The starting design is a 67-residue helical minibinder set against a putative 3-methyladenine DNA glycosylase from bacteria. All structures and binding effects described here are predicted by computation, and none has been measured.

Target sequence: MAGIDPPSPRVPLSPAFFLRPVAEVARDLLGCVLVSTVGEIRTSGVIVETEAYGGAEDPASHAATRGGVTPRNRAMFGPAGRAYVYRSYGMHWCMNVVAGPAGTAAAVLLRGLDPLEGREGMLKRREGRRPLCSGPGRLTQAMEITDALYGHDLSLPPLAIRSGWAVDDALIGISGRVGVSVAGTWPYRFFVRGSPGVSPARGAAASRPARDQTRTRRERS

Starting design: SEELRRREDAAETAREHFRRVLRAARSGSSAAPDLAGYAIFMIQPYARRYPEEGREVAREVEEELRR

Backbone model:
Amino acid sequence: MAGIDPPSPRVPLSPAFFLRPVAEVARDLLGCVLVSTVGEIRTSGVIVETEAYGGAEDPASHAATRGGVTPRNRAMFGPAGRAYVYRSYGMHWCMNVVAGPAGTAAAVLLRGLDPLEGREGMLKRREGRRPLCSGPGRLTQAMEITDALYGHDLSLPPLAIRSGWAVDDALIGISGRVGVSVAGTWPYRFFVRGSPGVSPARGAAASRPARDQTRTRRERS
Amino acid sequence: SEELRRREDAAETAREHFRRVLRAARSGSSAAPDLAGYAIFMIQPYARRYPEEGREVAREVEEELRR
């Protein structure tokens, strides 16, 4: 690895890492390194922004909005640690990591990377545009992540997540998810404060702690 | 060589992080503490592995502060 070494060796993340609750996986992916050899070009970046999507109980999740298993979302219902890649509005690819026991249909969206290796290759793929990886569509373009990686085991080439830096809790920001129409205050967006790899988060709500649901229609009427 | 490239890439990474911190601090930006925290987080393993390059970056930062 060129340049900066993390405090511990970069190793594949175990299946047990991904079997945990999705919000814990999303937070703990911060500081890990995404490594790609797609197209025989090595690119890598530090994961600095994630969003957790729960299963059917999360109204913002594809598992809730699509009414169960479909051929397109089948990866969400499969083993943890696999890639779930989909195309957003025909515009760009979004890269997700399946979390939780099979059948849970929870996943973590990767939203931002701080580039480490292969910046020249990333810039070519981005057609000269900056920033390279601070956004879900930017990072997938920079690392050439497409549906060719649908269902891919992220412990293996050509796309893997490796251990990396342990992120100090003081550096972890938590907020509502960007661009969701429901559950906008759930504390399911995680980011590394100060990182240039964090996407613009216009309109992201401040997260709220879990709290008693006594705010009901009776209180509003 | 490969090792020389790694050292040079690491030094340039460190300079980029510190330039962001300095720019934010000079402009009075409220982002400066977060940028400094992130720069320290990213650079500490590098400075431990390449202490001469870390000292060179520190000298460059100090010179920039005098301006």
């Amino acid at each position: 690895m060129a340049g900066i070494d993390p405090p511990s060796p970069r190793v594949p993340l175990s299946p047990a890492f991904f079997l945990r609750p999705v919000a814990e996986v999303a937070r703990d992916l911060l500081g890990c390194v995404l490594v790609s050899t797609v197209g025989e070009i090595r690119t890598s970046g530090v994961i600095v922004e994630t969003e957790a999507y729960g299963g059917a109980e999360d109204p913002a999740s594809h598992a809730a909005t699509r009414g169960g298993v479909t051929p397109r979302n089948r990866a969400m219902f499969g083993p943890a640690g696999r890639a779930y890649v989909y195309r957003s509005y025909g515009m760009h690819w979004c890269m997700n990591v399946v979390a939780g026991p099979a059948g849970t249909a929870a996943a973590v969206l990767l939203r931002g990377l701080d580039p480490l290796e292969g910046r020249e290759g990333m810039l070519k793929r981005r057609e000269g545009r900056r920033p390279l990886c601070s956004g879900p569509g930017r990072l997938t373009q920079a690392m050439e992540i497409t549906d060719a990686l649908y269902g891919h085991d992220l412990s293996l080439p050509p796309l893997a997540i490796r251990s990396g830096w342990a992120v100090d809790d003081a550096l972890i920001g938590i907020s509502g998810r960007v661009g969701v129409s429901v559950a906008g205050t759930w504390p399911y967006r995680f980011f590394v404060r100060g990182s240039p790899g964090v996407s613009p988060a216009r309109g992201a709500a401040a997260s709220r702690p879990a709290r008693d649901q006594t705010r009901t229609r009776r209180e509003r009427s | 060589s490969e090792e020389l490239r790694r050292r040079e890439d690491a030094a340039e990474t460190a300079r980029e992080h510190f330039r962001r911190v300095l720019r934010a601090a000079r402009s009075g930006s409220s982002a400066a503490p977060d940028l400094a925290g992130y720069a320290i987080f990213m650079i500490q393993p590098y400075a431990r592995r390449y202490p001469e390059e870390g000292r060179e970056v520190a000298r460059e930062v100090e010179e920039e502060l005098r301006r």

The binder meets the target mainly through helix 2. Its Y38 hydrogen-bonds to target D114 and S195, its F41 lies against target W165, A166, V167 and L171, and its R49 forms a salt bridge with target D5. Helix 1 reaches the target's N-terminal stretch and P196. Each step is compared with the working design, meaning the best so far, and substitution positions always refer to the binder.

Would a variant with H to E at position 17, Y to F at position 38 and R to L at position 49 bind more weakly than the starting design, or more strongly?

Prediction: Much more weakly, most likely. The variant cannot be placed reliably, so only the old contacts offer clues. Phenylalanine lacks the hydroxyl that Y38 offers to target D114 and S195, leucine cannot keep the salt bridge to target D5, and E17 would bring an acid near target D114. Any of these could contribute.

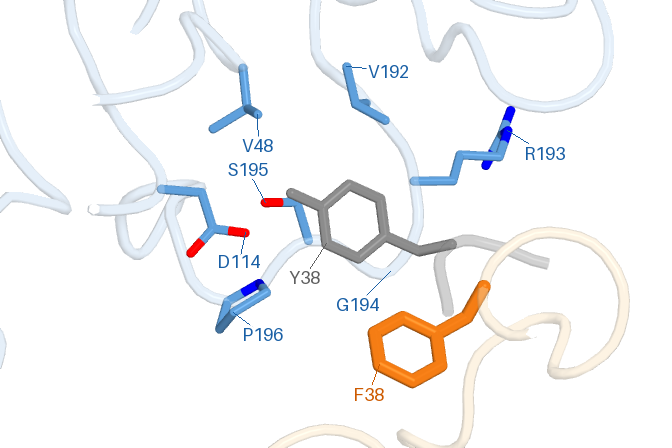
Y to F at position 38 is overlaid on the earlier pose near target D114, S195 and P196, with the old side chain gray, the new one orange and target residues blue. Dashes in these pictures mark polar contacts in a single prediction; only those that persist from model to model count as bonds in the text.

Could you tell me whether D to E at position 9, P to L at position 45 and R to L at position 48 improve affinity?

Prediction: Yes, computed affinity improves, and this becomes the working design. On helix 1, D9 only grazes target A2, whereas E9 hydrogen-bonds to the backbone of target R119. On helix 2, position 45 leaves target P7 for target V46, G164 and W165, and L48 touches target R10 where R48 has no lasting partner. Leucine plausibly suits both the helix and that nonpolar patch better than proline, though the credit cannot be divided.

The whole binder also shifts. Its T13 leaves target I4 to hydrogen-bond with target R119, its H17 bonds to target D114, and its R6 nears the like-charged target R42. Binder F41 and M42 lose touch with target L171 and W165, respectively.

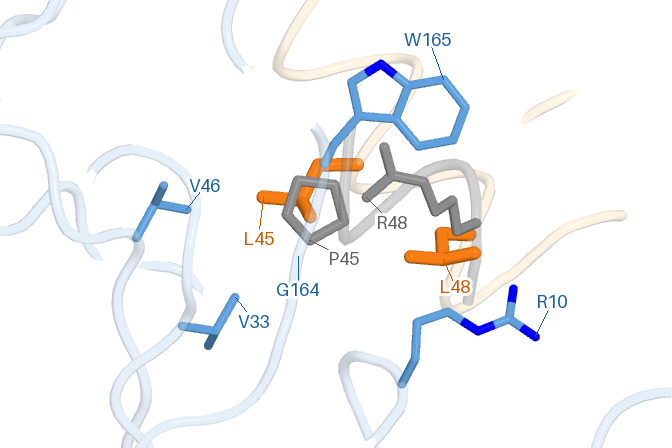
P to L at position 45 and R to L at position 48 appear near target R10, V46 and W165, with the old binder overlaid on the new pose.

Are R to K at position 20 and R to M at position 49 expected to increase affinity?

Prediction: Yes, an increase is expected, and both are carried forward. In the shifted pose, binder R49 sits near another positive charge, target R42, while the neutral M49 rests against target L116. K20 on helix 1 gives up a hydrogen bond to the backbone of target G194 and only brushes target P196. Exchanging repulsion for nonpolar contact may outweigh that loss, but neither substitution is tested alone.

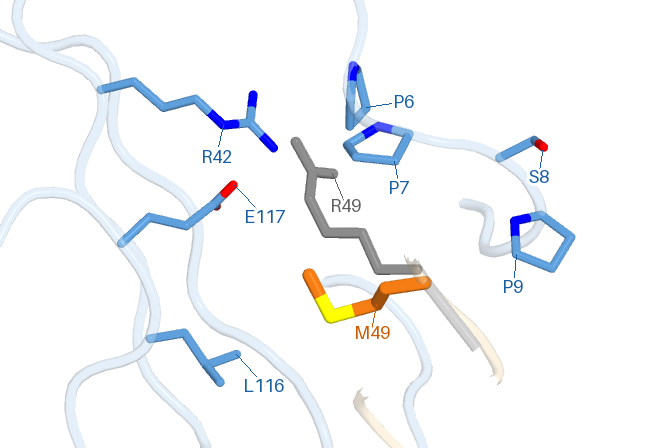
R to M at position 49 is shown with target S8, R42 and L116.

Assume R to K at position 6 and F to D at position 41 are introduced. Is binding predicted to drop?

Prediction: Yes, it is predicted to drop sharply, and no dependable pose emerges. K6 keeps the positive charge that R6 holds near target R42. The more drastic change replaces the F41 ring, nestled among target G31, V46, W165, A166 and V167, with a short acid. The cost of burying that charge is the likelier cause.

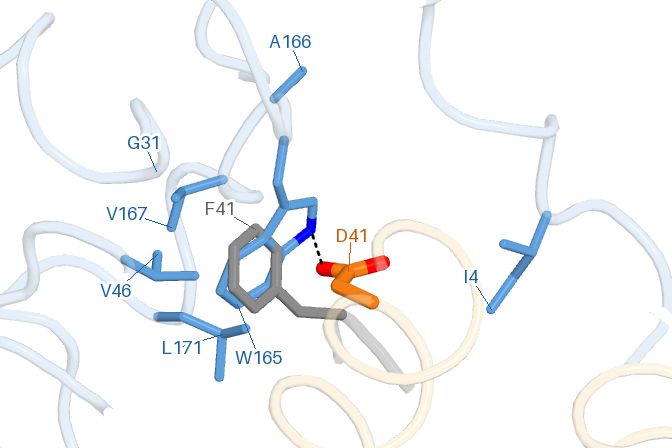
F to D at position 41 is shown with target G31, V46, W165 and V167.

Would E to W at position 9 with G to W at position 37 make binding weaker or stronger?

Prediction: Far weaker, most likely. W9 still touches target E117 but loses the hydrogen bonds from E9 to the backbone of target G118 and R119. W37 on helix 2 presses against target L171, which glycine hardly reaches. Binder T13 also loses its bond to target R119, and binder Y38 its packing against target V48 and D114, suggesting that the bulky rings together disturb the wider fit.

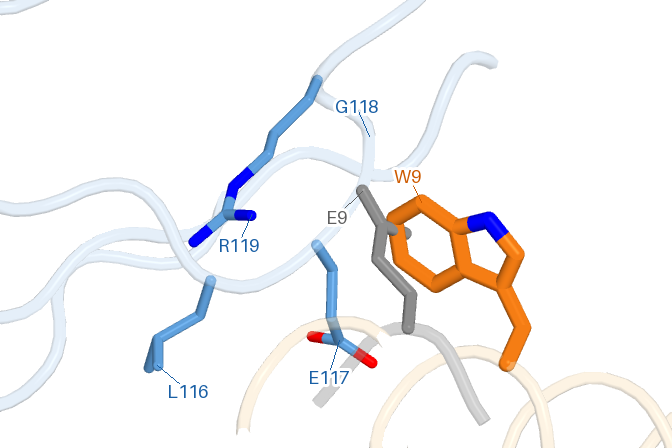
E to W at position 9 is shown beside target E117, G118 and R119.

May I ask whether Q to N at position 44 and L to F at position 48 improve affinity?

Prediction: No, modelled affinity is steady, so the working design stands. The shorter N44 still touches target W165 but loses glutamine's hydrogen bond to it. F48 keeps leucine's contacts with target P9 and W165 and adds target G164. These helix 2 changes are either minor or offset each other.

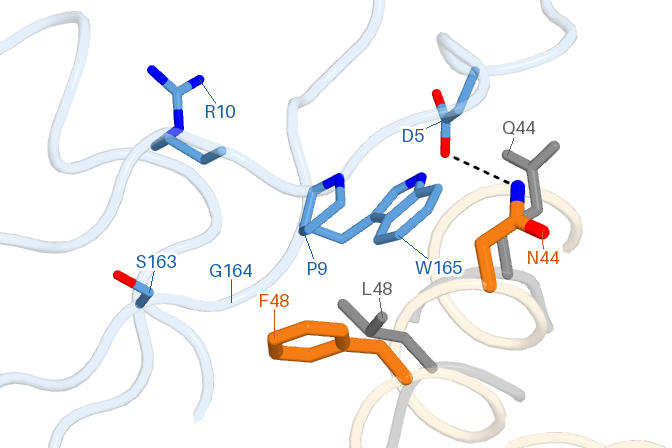
Q to N at position 44 and L to F at position 48 are shown with target P9, G164 and W165.

Should we expect higher affinity from E to R at position 9, H to E at position 17 and Q to E at position 44?

Prediction: No; a large decrease is expected, and the variant's placement is uncertain. In the working design, E9 hydrogen-bonds to the backbone of target G118 and R119, H17 to target D114, and Q44 to target W165. The variant would set arginine beside target R119 and glutamate beside target D114, so repulsion at either site is a reasonable suspicion.

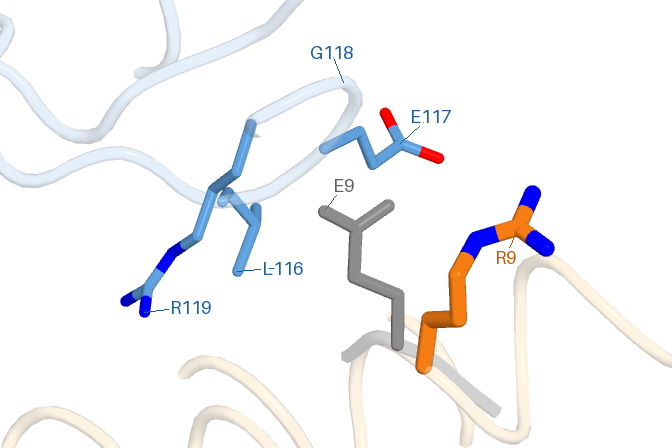
E to R at position 9 is shown beside target E117, G118 and R119.

Suppose Q to H at position 44 is introduced alone. Is binding predicted to fall?

Prediction: No, it is predicted to stay level, and the substitution is not kept. Histidine lies against target W165 without glutamine's hydrogen bond, while binder L48 moves from target W165 to G164. That hydrogen bond appears dispensable.

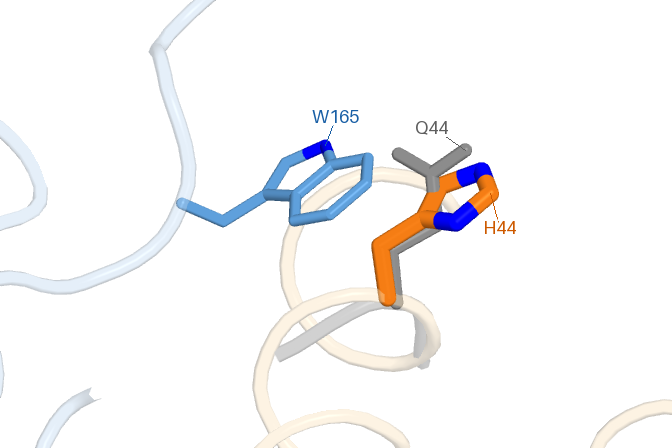
Q to H at position 44 is shown against target W165.

Would a variant with Q to R at position 44 and L to A at position 48 bind more weakly than the working design, or more strongly?

Prediction: Probably neither; the two come out roughly equal, and the working design stays. Both new residues touch target W165, but the hydrogen bond from position 44 is gone and alanine falls short of target P9. Binder Y46 picks up contact with target L116. Positions 44 and 48 seem to accept quite different side chains.

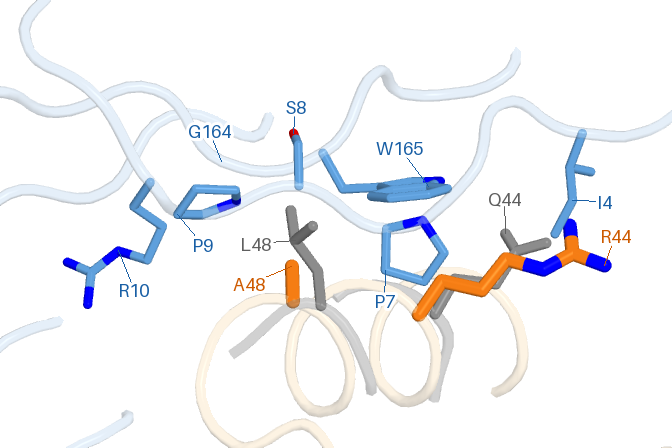
Q to R at position 44 and L to A at position 48 are shown with target P9, R10 and W165.

Can you say whether R to F at position 6 and L to V at position 48 improve affinity?

Prediction: No, computed affinity holds steady, and neither is adopted. F6 lies against target R42 and E117 without arginine's like charge, and binder E3 gains a salt bridge to target R42. Valine keeps leucine's contacts with target P9 and W165. The contacts look favorable and do not explain the lack of gain.

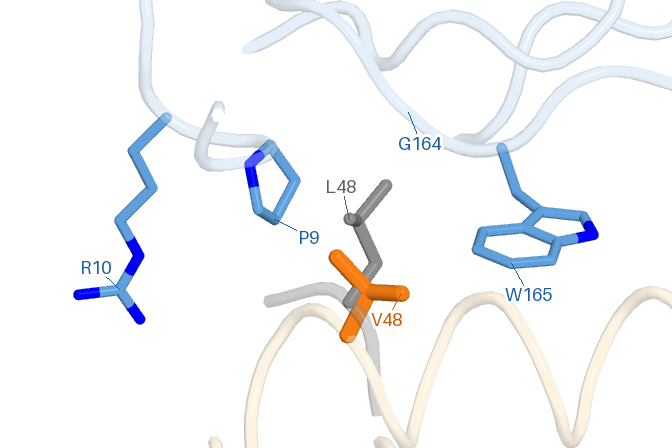
L to V at position 48 is shown with target P9 and W165.

Is L to F at position 48, by itself, expected to increase affinity?

Prediction: No; no real change is expected, so leucine remains. The ring stays on target W165 and exchanges target P9 for G164, apparently an even trade.

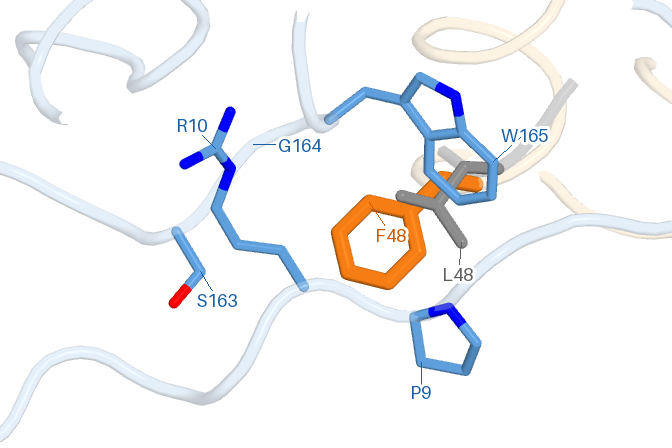
L to F at position 48 is shown with target P9, G164 and W165.

Assume F to K at position 41 is introduced. Is binding predicted to drop?

Prediction: Yes, a steep drop is predicted. Lysine touches target W165 and forms a salt bridge with target D168, but abandons the ring's contacts with target G31, V46, A166 and V167. Binder Q44 also lets go of target W165, and target E117 now meets binder M49 instead of E9. A salt bridge seems a poor replacement for a filled hydrophobic pocket.

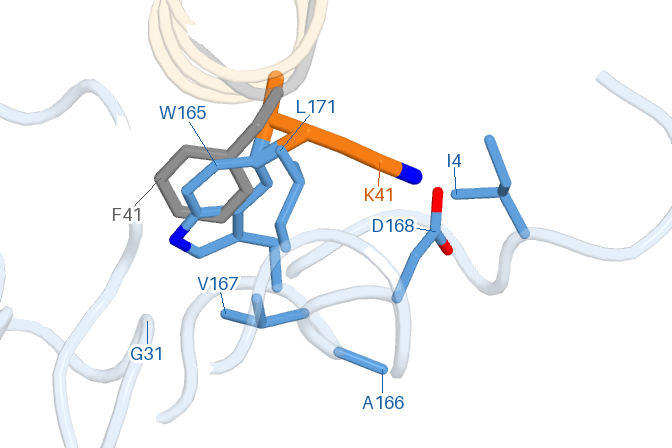
F to K at position 41 is shown with target W165, V167 and D168.

Would L to M at position 45 weaken binding or strengthen it?

Prediction: Weaken it, most likely. Leucine touches target V33, V46, L116, G164 and W165, of which methionine retains only V46 and W165. Both side chains are nonpolar, so leucine's branched shape probably fits this patch more closely.

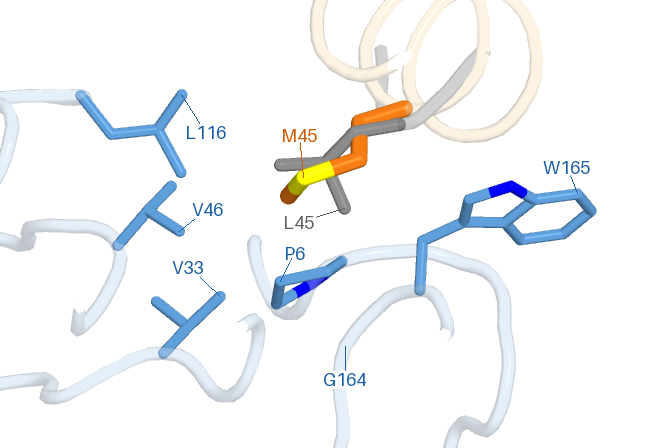
L to M at position 45 is shown with target V33, V46, L116 and W165.

Could you tell me whether E to L at position 9, E to A at position 16 and Y to E at position 38 improve affinity?

Prediction: No, modelled affinity falls greatly, and the binder finds no trustworthy position. Leucine cannot make the side-chain hydrogen bonds of E9, and alanine cannot keep the salt bridge from E16 to target R119. E38 would remove the ring lying along target V192, G194 and P196 and put an acid beside target D114. Their separate costs are unknown.

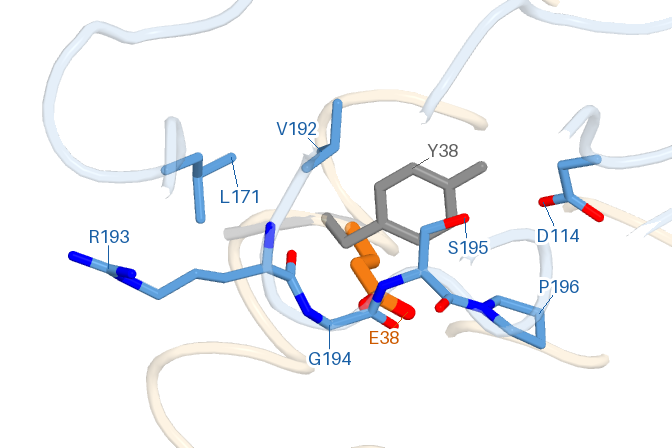
Y to E at position 38 is overlaid on the earlier pose near target D114, V192, S195 and P196.

Are A to S at position 32 and F to W at position 41 expected to raise affinity?

Prediction: No; a decrease is expected. Position 32 on helix 2 has no consistent target contact in either form. W41 keeps most of phenylalanine's neighbors, reaches target L171 and hydrogen-bonds to the backbone of target W165 and A166. However, binder L35 loses target G194 and binder L45 loses target V33. The larger ring may unseat nearby packing, though an effect of serine on the helix cannot be excluded.

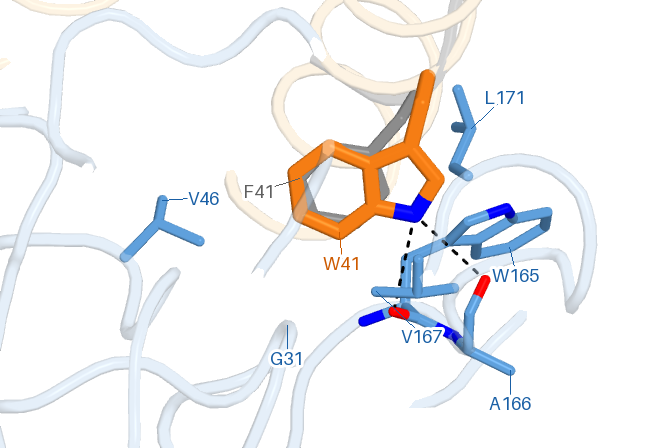
F to W at position 41 is shown with target V46, W165, A166 and L171.

Suppose Y to V at position 46 is introduced. Is binding predicted to drop?

Prediction: No, it is predicted to rise substantially, and this becomes the working design. Neither tyrosine nor valine at this helix 2 position holds a persistent contact with the target, so the contacts leave the gain unexplained. An effect on the binder's own packing is one possibility.

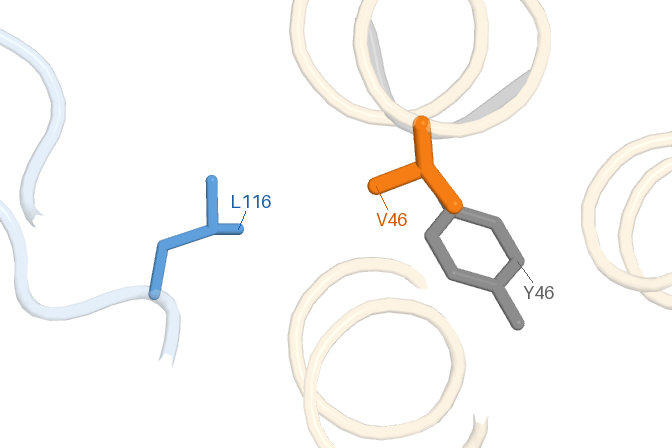
Y to V at position 46 is shown with target L116.

That variant is the best overall and is predicted to bind far better than the start, with a confidently modelled interface. Its substituted residues are E9, K20, L45, V46, L48 and M49.

Final design: SEELRRREEAAETAREHFRKVLRAARSGSSAAPDLAGYAIFMIQLVALMYPEEGREVAREVEEELRR

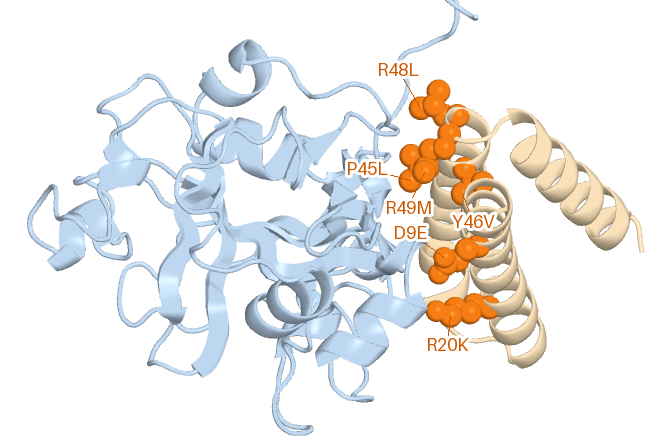
The final complex shows the target in pale blue and the binder in pale orange, with side chains that differ from the start as orange spheres.

What does this target want from a binder?

The predictions favor a closely fitted nonpolar face on helix 2: phenylalanine at 41 among target G31, V46 and W165 to V167, and leucine at 45 against target V33, V46 and W165. They also strongly favor valine over tyrosine at binder position 46, despite its lack of direct contact.

Other preferences rest on grouped substitutions and are less certain. These are methionine at 49 against target L116, tyrosine at 38 bonding to target D114 and S195, histidine at 17 beside target D114, and glutamates at 9 and 16 around target R119. Binder positions 44 and 48, and probably 6, leave room for variety.

The predictions argue against charge at binder position 41, methionine at 45 and, more tentatively, tryptophan at 9, 37 or 41, acids facing target D114 and positive charge facing target R119.